# Mutating a minibinder against very short patch repair endonuclease

The target is a very short patch repair endonuclease from Eubacteriales, or possibly one domain of it.

Target sequence: MSDNMTREERSKQMALVKNKNTKPEVELKHLFWKLGYHYRYSNWSKLPGKPDLVFVKRKKVVFLHGCFWHRHPGCSNTRLPKSNVEFWEKKLSQNVFHDREVYKQLTQLGWEYLIIWECEMKKSNRTSLEKRIHLFMDGDKYDH

Starting 63-residue minibinder: DEDEDEDLTEDEIGHRFMEIADEVPDPAEVRRRMLRVIRRNDIENPFILSALLEYERLVIAGQ

Folding the sequences together gives this model.
């Protein structure tokens, strides 16, 4: 049931990518589609962490993480304010801990995962991002 | 234009939350403004929602 809705949703989201304020989630879905990788589910609640994209036949998932909310190491978007620092440190650390548990659970279930940060969706980073996506999605073809 | 908090990324919502929390002393007003931002952007990320609830609870319990 949700599969037909998901395919129709993908087509609609691709048509909407004309807006300059297109959400990174929509851009991510469009990018994977454009590169030839068609996910089966998005935000699938049956897997730990509700991965943004799920490729069932490949047993691979993709997360789009906000740099602030998931504390992207070395990223300028992770700066905390001068006030309420203890609150923000606690909440962001909890999210990082939760992420680590999600990745562990996915690996235990036999899934591979790729993390894409919001800052990587910028146009200046697109070539490097596409290289990472291809390596992740097609890296199995180059088994050692 | 500036009243339209649409098409924000999750990071932009986080920065907006920090701005509002620094600017607005009443945590109930912080909550009301952030709920509007969350609704306008179709945010389903439970960590963002829980951070808002915890912020209000912490301020009410501590003050």
């Amino acid at each position: 049931m949700s599969d037909n809705m998901t395919r129709e949703e993908r087509s609609k989201q691709m048509a909407l990518v004309k807006n300059k304020n297109t959400k990174p989630e929509v851009e991510l879905k469009h990018l994977f589609w454009k590169l030839g990788y068609h996910y089966r589910y998005s935000n699938w609640s049956k897997l730990p962490g509700k991965p943004d994209l799920v490729f069932v036949k490949r047993k691979k998932v993709v997360f789009l993480h906000g740099c602030f909310w998931h504390r992207h190491p070395g990223c300028s978007n992770t700066r905390l304010p001068k006030s309420n620092v203890e609150f923000w440190e606690k909440k962001l650390s909890q999210n990082v801990f939760h992420d680590r548990e999600v990745y562990k659970q996915l690996t235990q279930l036999g899934w591979e995962y790729l993390i894409i940060w919001e800052c990587e969706m910028k146009k200046s980073n697109r070539t490097s991002l596409e290289k990472r996506i291809h390596l992740f999605m097609d890296g199995d073809k180059y088994d050692h | 234009d500036e009243d339209e908090d649409e098409d924000l990324t999750e990071d932009e919502i986080g920065h907006r939350f920090m701005e509002i929390a620094d600017e607005v002393p009443d945590p109930a007003e912080v909550r009301r403004r952030m709920l509007r931002v969350i609704r306008r952007n179709d945010i389903e990320n439970p960590f963002i929602l829980s951070a808002l609830l915890e912020y209000e609870r912490l301020v009410i319990a501590g003050q």

The target's site combines aromatic residues (Phe68, Trp69, Phe87, Trp88) with exposed backbone around Cys67, acidic Glu118, and basic Lys90 and Lys91. The binder meets it mainly through helices 1 and 3. All structures and binding effects here are computed, not measured, and may be mistaken. Each round mutates the running best, initially the starting binder.

1. Glu6Gly removes a binder loop side chain that has no steady target contact. The binder with Glu6Gly is predicted to be a comparable hit to the running best, and is not kept. Glycine makes no lasting contact either, which probably explains the indifference.

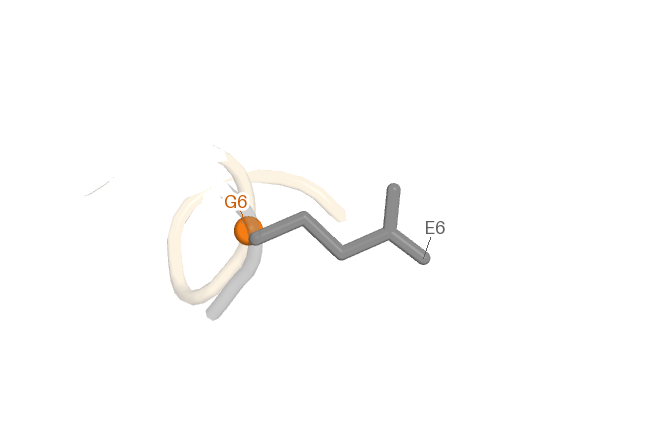
Binder mutation Glu6Gly, with no target residue close enough to draw; close-ups show old side chains in gray, new ones in orange and target residues in blue. Here and below, any dashes link polar atoms that lie close in one sampled model; only those that persist from model to model count as bonds in the text.

2. Asp7Glu lengthens a loop residue that grazes target Asn21. With it in place, modelled binding is about the same, so Asp7 stays. Glutamate finds no steady partner, suggesting that extra reach offers little here.

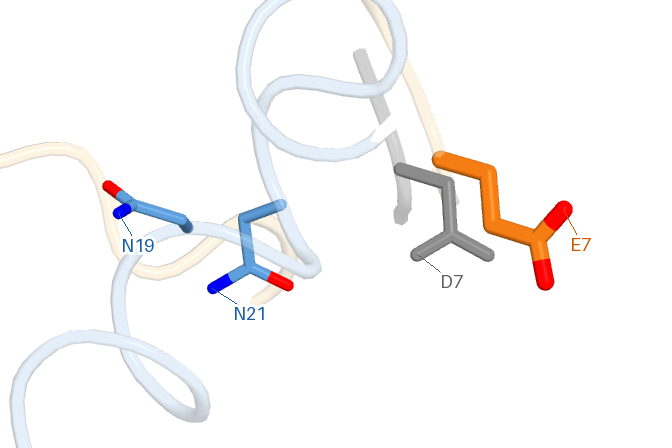
Asp7Glu near target Asn19 and Asn21.

3. Asp11Glu, His15Tyr and Glu54Arg come together. In helix 1, Asp11 nestles against target Gly66, Cys67, Phe68 and Glu118, hydrogen-bonding to the Cys67 and Phe68 backbone, while binder His15 bonds to the backbone of target Asn77. In helix 3, Glu54 rests on target Phe87 and Lys91. Predicted affinity turns out lower, and all three are dropped. The variant cannot be placed reliably. A longer acid might misfit the backbone site, or arginine might repel target Lys91, but no mutation is isolated.

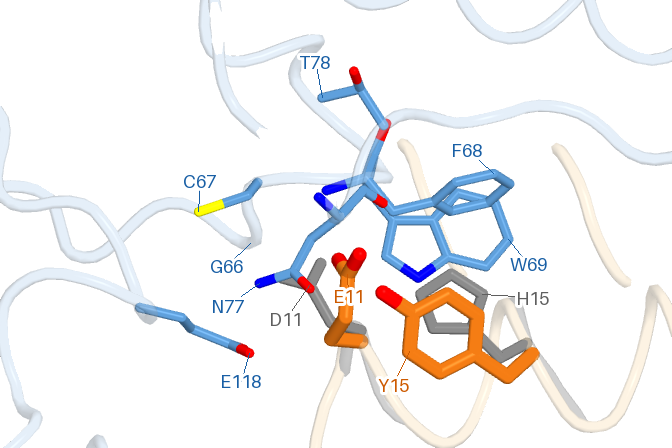
Asp11Glu and His15Tyr laid onto the earlier pose, near target Cys67, Phe68, Asn77 and Glu118.

4. Phe47Ala removes a helix 3 ring that lies against target Trp69, Lys91, Leu92 and Asn95. What it produces is essentially unaltered predicted binding, and Phe47 remains. Alanine only brushes target Trp69 and Asn95, so the ring apparently contributes less than its contacts suggest.

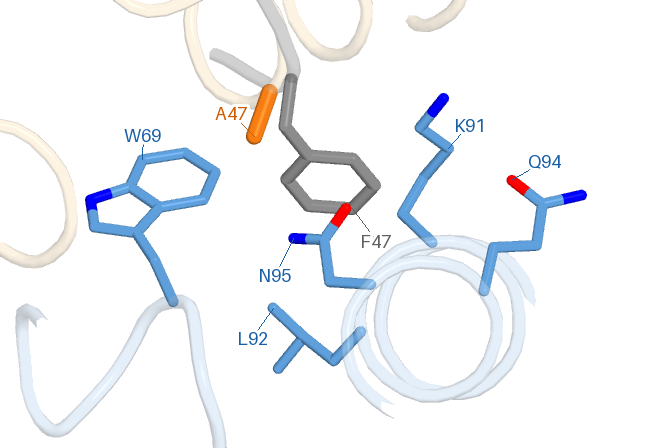
Phe47Ala among target Trp69, Lys91, Leu92 and Asn95.

5. Ala51Glu replaces a helix 3 methyl group tucked against target Trp69 and Lys91. This binder is predicted to be a far weaker hit and is discarded. No dependable pose emerges. Glutamate probably brings too much bulk and buried charge, despite the nearby lysine.

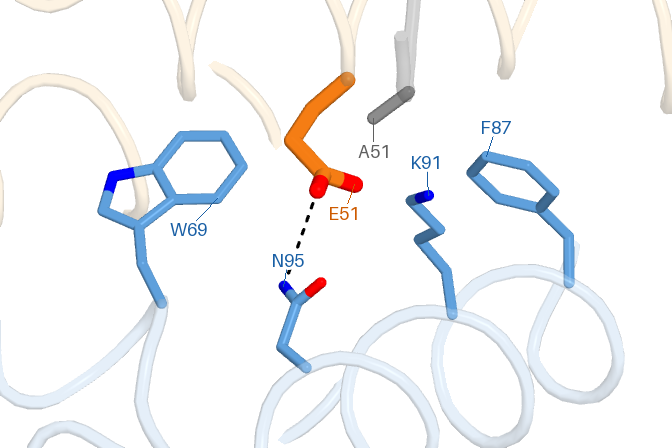
Ala51Glu beside target Trp69, Phe87, Lys91 and Asn95.

6. Glu10Asp is paired with Ser50Glu. Glu10, in helix 1, makes backbone hydrogen bonds with target Trp69 and Glu118 but sits near the like charges of target Glu25 and Glu118. Ser50, in helix 3, skims target Lys91. With both in place, predicted binding is stronger, and this becomes the running best. Asp10 keeps the bond to target Trp69 without crowding the acids, and Glu50 forms a salt bridge with target Lys91. Binder His15 and Met18 also engage target Arg79, although backbone bonds to target Glu118 are lost. Better charge matching is a plausible reason, through either mutation or both.

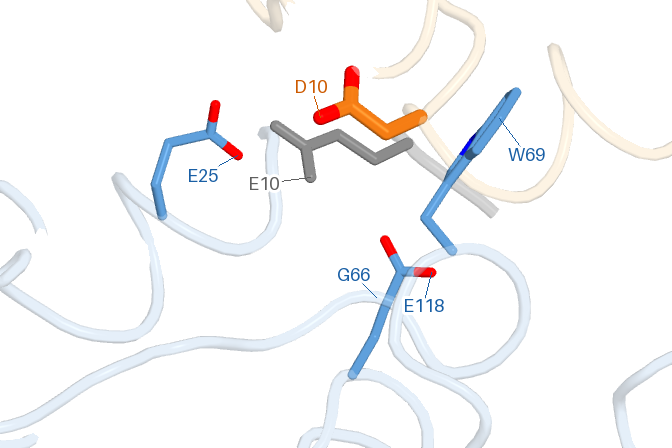
Glu10Asp near target Glu25, Trp69 and Glu118.

7. Glu6Asn and Asp7Gly neutralize two loop residues that now lack steady target contacts. Computed affinity turns out about unchanged, and neither is kept. Asn6 stays free and Gly7 only grazes target Asn21, again suggesting that this stretch matters little.

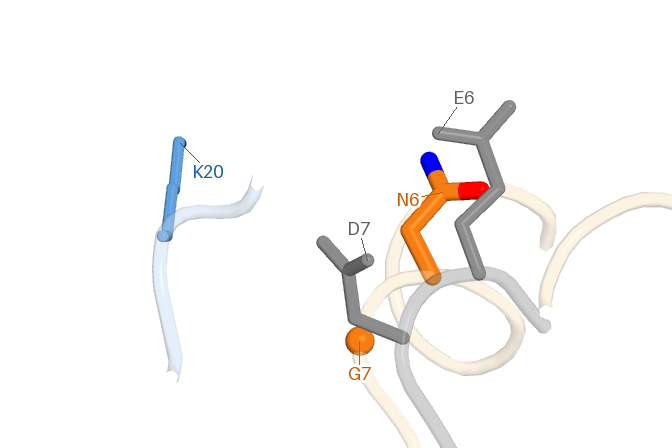
Glu6Asn and Asp7Gly near target Lys20.

8. Gly14Ala and Phe17Tyr, in helix 1, accompany the reversion Glu50Ser. Gly14 lightly touches target Phe68, Trp69 and Trp88, binder Phe17 leans on target Trp88, and Glu50 pairs with target Lys91. What the trio produces is tighter predicted binding, so all three carry forward. In a shifted pose, Ala14 fits against target Phe68 and Trp69, and binder Asp11 gains a bond to the Trp69 backbone. Binder Tyr17 and Ser50 have no steady partners, and the contacts with target Arg79 disappear. Alanine may fill a gap and stabilize the helix, though its effect is not isolated. The salt bridge at position 50 appears dispensable.

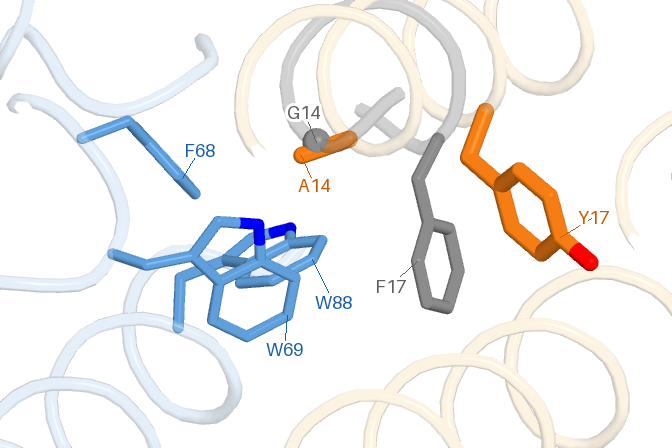
Gly14Ala and Phe17Tyr beside target Phe68, Trp69 and Trp88.

9. Thr9Pro, Phe47Pro and Ile48Tyr alter the loop and helix 3. Thr9 touches target Pro24 and hydrogen-bonds to target Glu118; Phe47 meets target Trp69, Lys91, Gln94 and Asn95; Ile48 rests on target Trp69. This binder is modelled as a far weaker hit and is set aside. Its placement is uncertain. Losing the threonine hydroxyl, putting proline in a helix or crowding the tryptophan could each contribute.

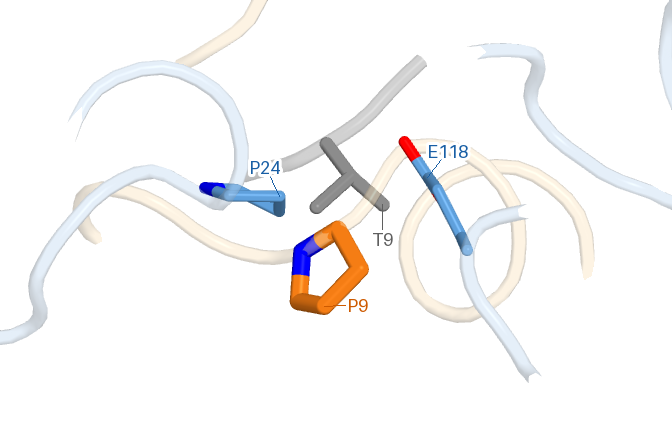
Thr9Pro beside target Pro24 and Glu118.

10. Asp11Gln, Glu12Asp and Leu58Thr span both contact helices. Asp11 bonds to the target backbone from Cys67 to Trp69, Glu12 grazes target Lys18, and Leu58 lies against target Asn84 and Phe87. With these in place, predicted binding is far weaker, and the running best stands. There is no trustworthy pose to explain why, though disturbing Asp11's hydrogen bonds is one candidate.

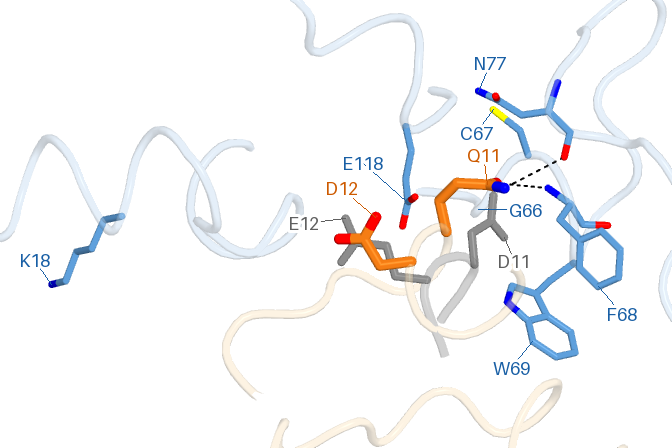
Asp11Gln and Glu12Asp near target Lys18, Cys67, Phe68 and Trp69.

11. Asp11Leu replaces the same backbone-binding acid, while Ile48Trp enlarges the residue against target Trp69. Predicted affinity turns out far lower, and both are rejected. The binder shifts, with Leu11 meeting target Asn77 and Trp48 meeting target Trp69 and Trp88. Binder Tyr17 gains contacts, but Thr9, Asp10 and Ala14 lose some. Leucine's side chain cannot hydrogen-bond, so it may unseat helix 1, although the bulky Trp48 could also be responsible.

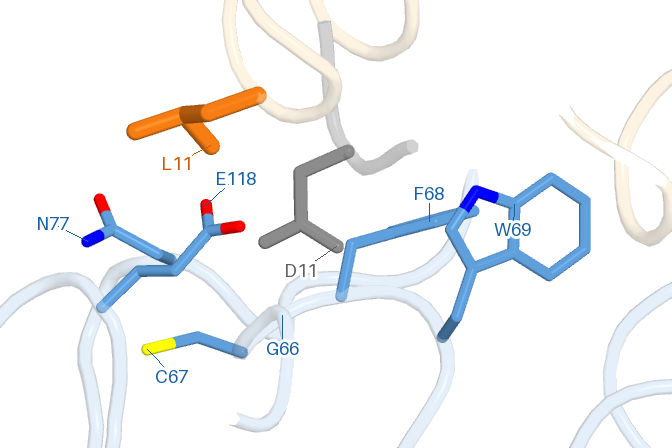
Asp11Leu among target Cys67, Phe68, Trp69 and Asn77.

12. Glu12Arg reverses a charge in faint contact with target Lys18, and Phe47Trp enlarges the ring against target Trp69, Lys91, Gln94 and Asn95. What they produce is much the same modelled binding, so neither is adopted. The pose shifts, Arg12 has no steady partner, and Trp47 retains target Lys91 and Asn95. Both binder positions seem tolerant.

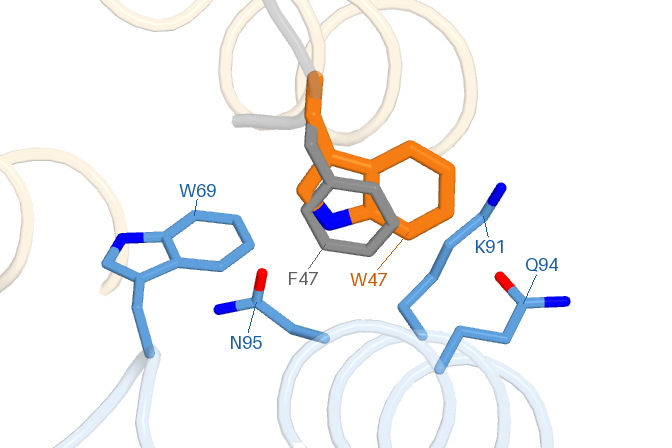
Phe47Trp beside target Trp69, Lys91, Gln94 and Asn95.

13. Leu8Phe, Ile48Lys and Ala51Pro change a loop residue that skims target Lys18 and two helix 3 residues seated on target Trp69. The resulting binder is predicted to be a far weaker hit and is dropped. It has no reliable pose. Charge at a nonpolar contact and a helix-breaking proline are both plausible causes.

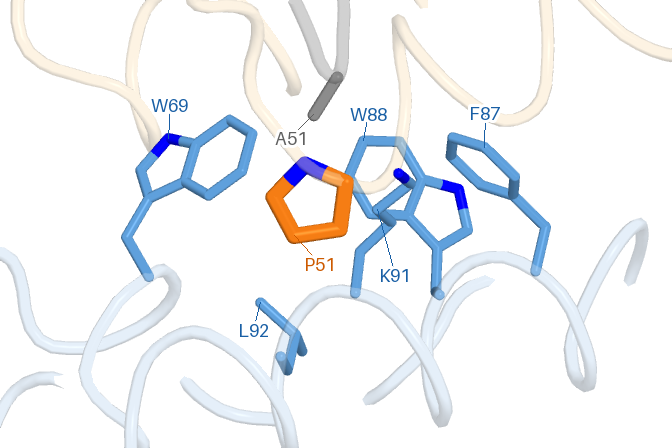
Ala51Pro laid onto the earlier pose, near target Trp69, Trp88 and Lys91.

14. Leu58Glu puts an acid where helix 3 meets target Asn84 and Phe87. With it in place, computed binding is stronger, making this the running best. Glu58 still lies against target Phe87 and adds a salt bridge to target Lys90. Its methylene groups probably preserve the packing while its carboxylate supplies attraction. The pose also shifts: binder Asp11 regains its backbone bond with target Glu118 and loses its bond to target Trp69, while Tyr17 reaches target Pro81.

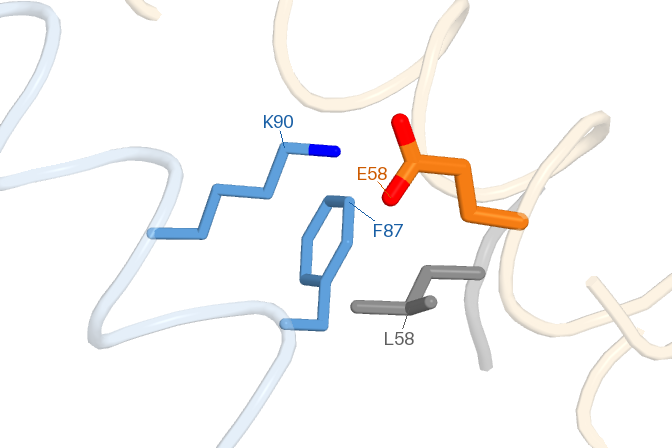
Leu58Glu beside target Phe87 and Lys90, with the old binder laid onto the new pose.

15. Ile48Leu moves a branch in the side chain touching target Trp69. Predicted affinity turns out far lower, so Ile48 stays. No credible pose shows the cause. Since size and hydrophobicity hardly change, isoleucine's exact shape probably matters.

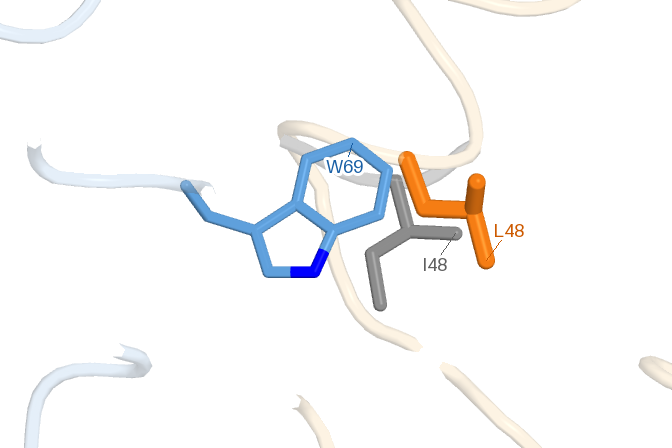
Ile48Leu laid onto the earlier pose, beside target Trp69.

16. Phe47Met replaces a ring that now rests on target His70, Asn95 and His98. What it produces is practically unaltered predicted binding, and it is not retained. Methionine still reaches target His70 and Asn95, so a flexible chain apparently serves about as well.

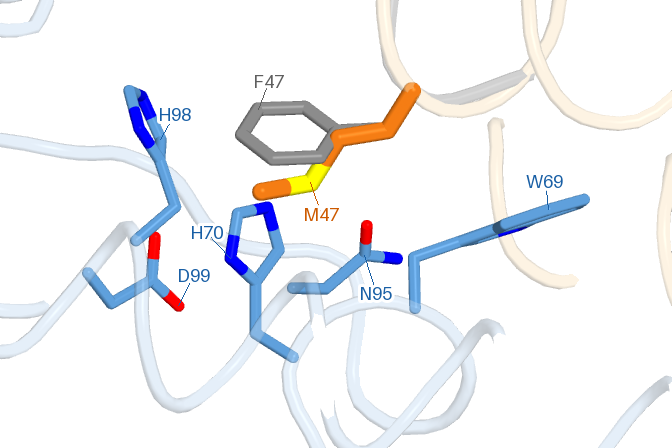
Phe47Met near target His70, Asn95 and His98.

17. Phe47Asn puts a small amide at that same contact. This binder is expected to be a comparable hit, and Phe47 again remains. Asn47 hydrogen-bonds to target His70 and touches target Asn95, while binder Asp22 loses a salt bridge with target Lys82. As in round 4, position 47 seems to need neither bulk nor a ring.

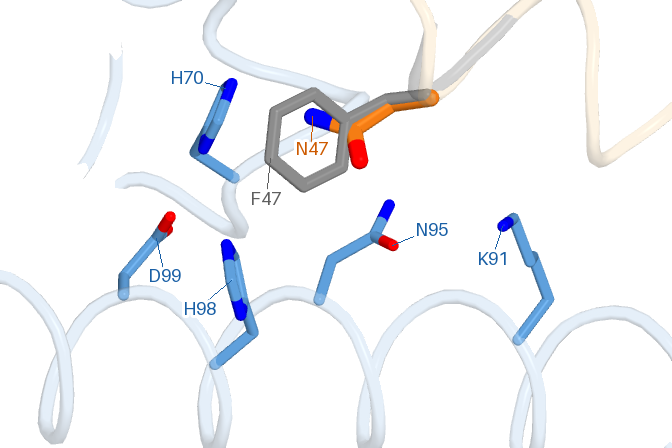
Phe47Asn near target His70, Lys91, Asn95 and His98.

18. Leu8Phe, Ile13Val and Glu58Tyr come together. Leu8 grazes target Lys23, Ile13 in helix 1 brushes target Trp69, and Glu58 engages target Phe87 and Lys90. With these in place, predicted binding is far weaker, and none is kept. Phe8 remains marginal, Val13 has no steady contact, and Tyr58 meets target Asn84 and Phe87 without a salt bridge. In the shifted pose, binder Thr9 also loses target Glu118. These lost polar contacts may explain the decline, but no single mutation can be blamed.

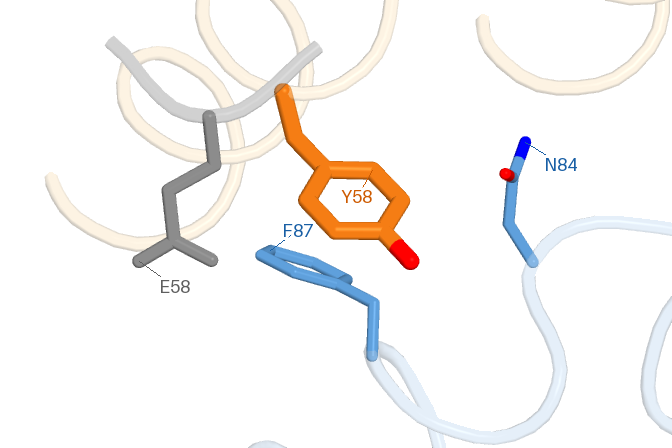
Glu58Tyr beside target Asn84 and Phe87, with the old binder laid onto the new pose.

The best design overall comes from round 14 and carries Glu10Asp, Gly14Ala, Phe17Tyr and Leu58Glu. It is predicted to bind far better than the start, with a confidently modelled interface.

Final sequence: DEDEDEDLTDDEIAHRYMEIADEVPDPAEVRRRMLRVIRRNDIENPFILSALLEYEREVIAGQ

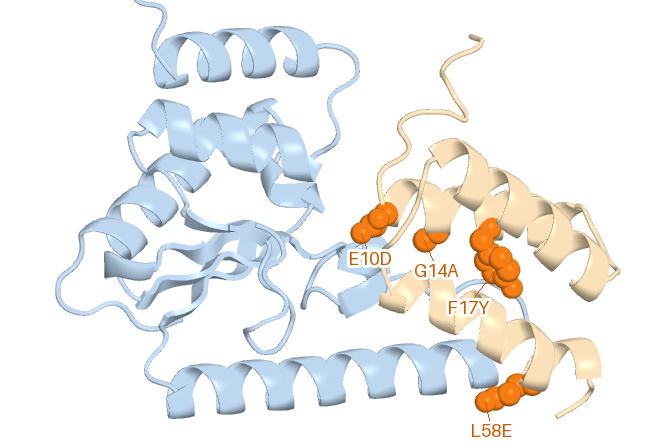
The final complex, with the target pale blue, the binder pale orange and side chains that differ from the start as orange spheres.

Around binder helix 1, the predictions favor Thr9 bonded to target Glu118, a short acid at position 10, and Asp11 against the backbone of target Cys67 and Phe68. Every variant replacing Asp11 fares worse, though each has other mutations too. Binder Ala14, Tyr17 and Met18 cover the nonpolar surface of target Phe68, Trp69, Pro81 and Trp88, with their separate contributions unresolved.

On helix 3, single mutations give clearer guidance. The predictions favor isoleucine at 48 against target Trp69, a small alanine at 51, and glutamate at 58 reaching past target Phe87 to Lys90. Binder positions 6, 7 and 47 accept varied side chains without predicted gain. The changes to avoid, on these predictions, are reshaping Ile48, putting bulk and charge at 51 and, less certainly, introducing proline at the interface or giving up the hydrogen bonds of Thr9 and Asp11.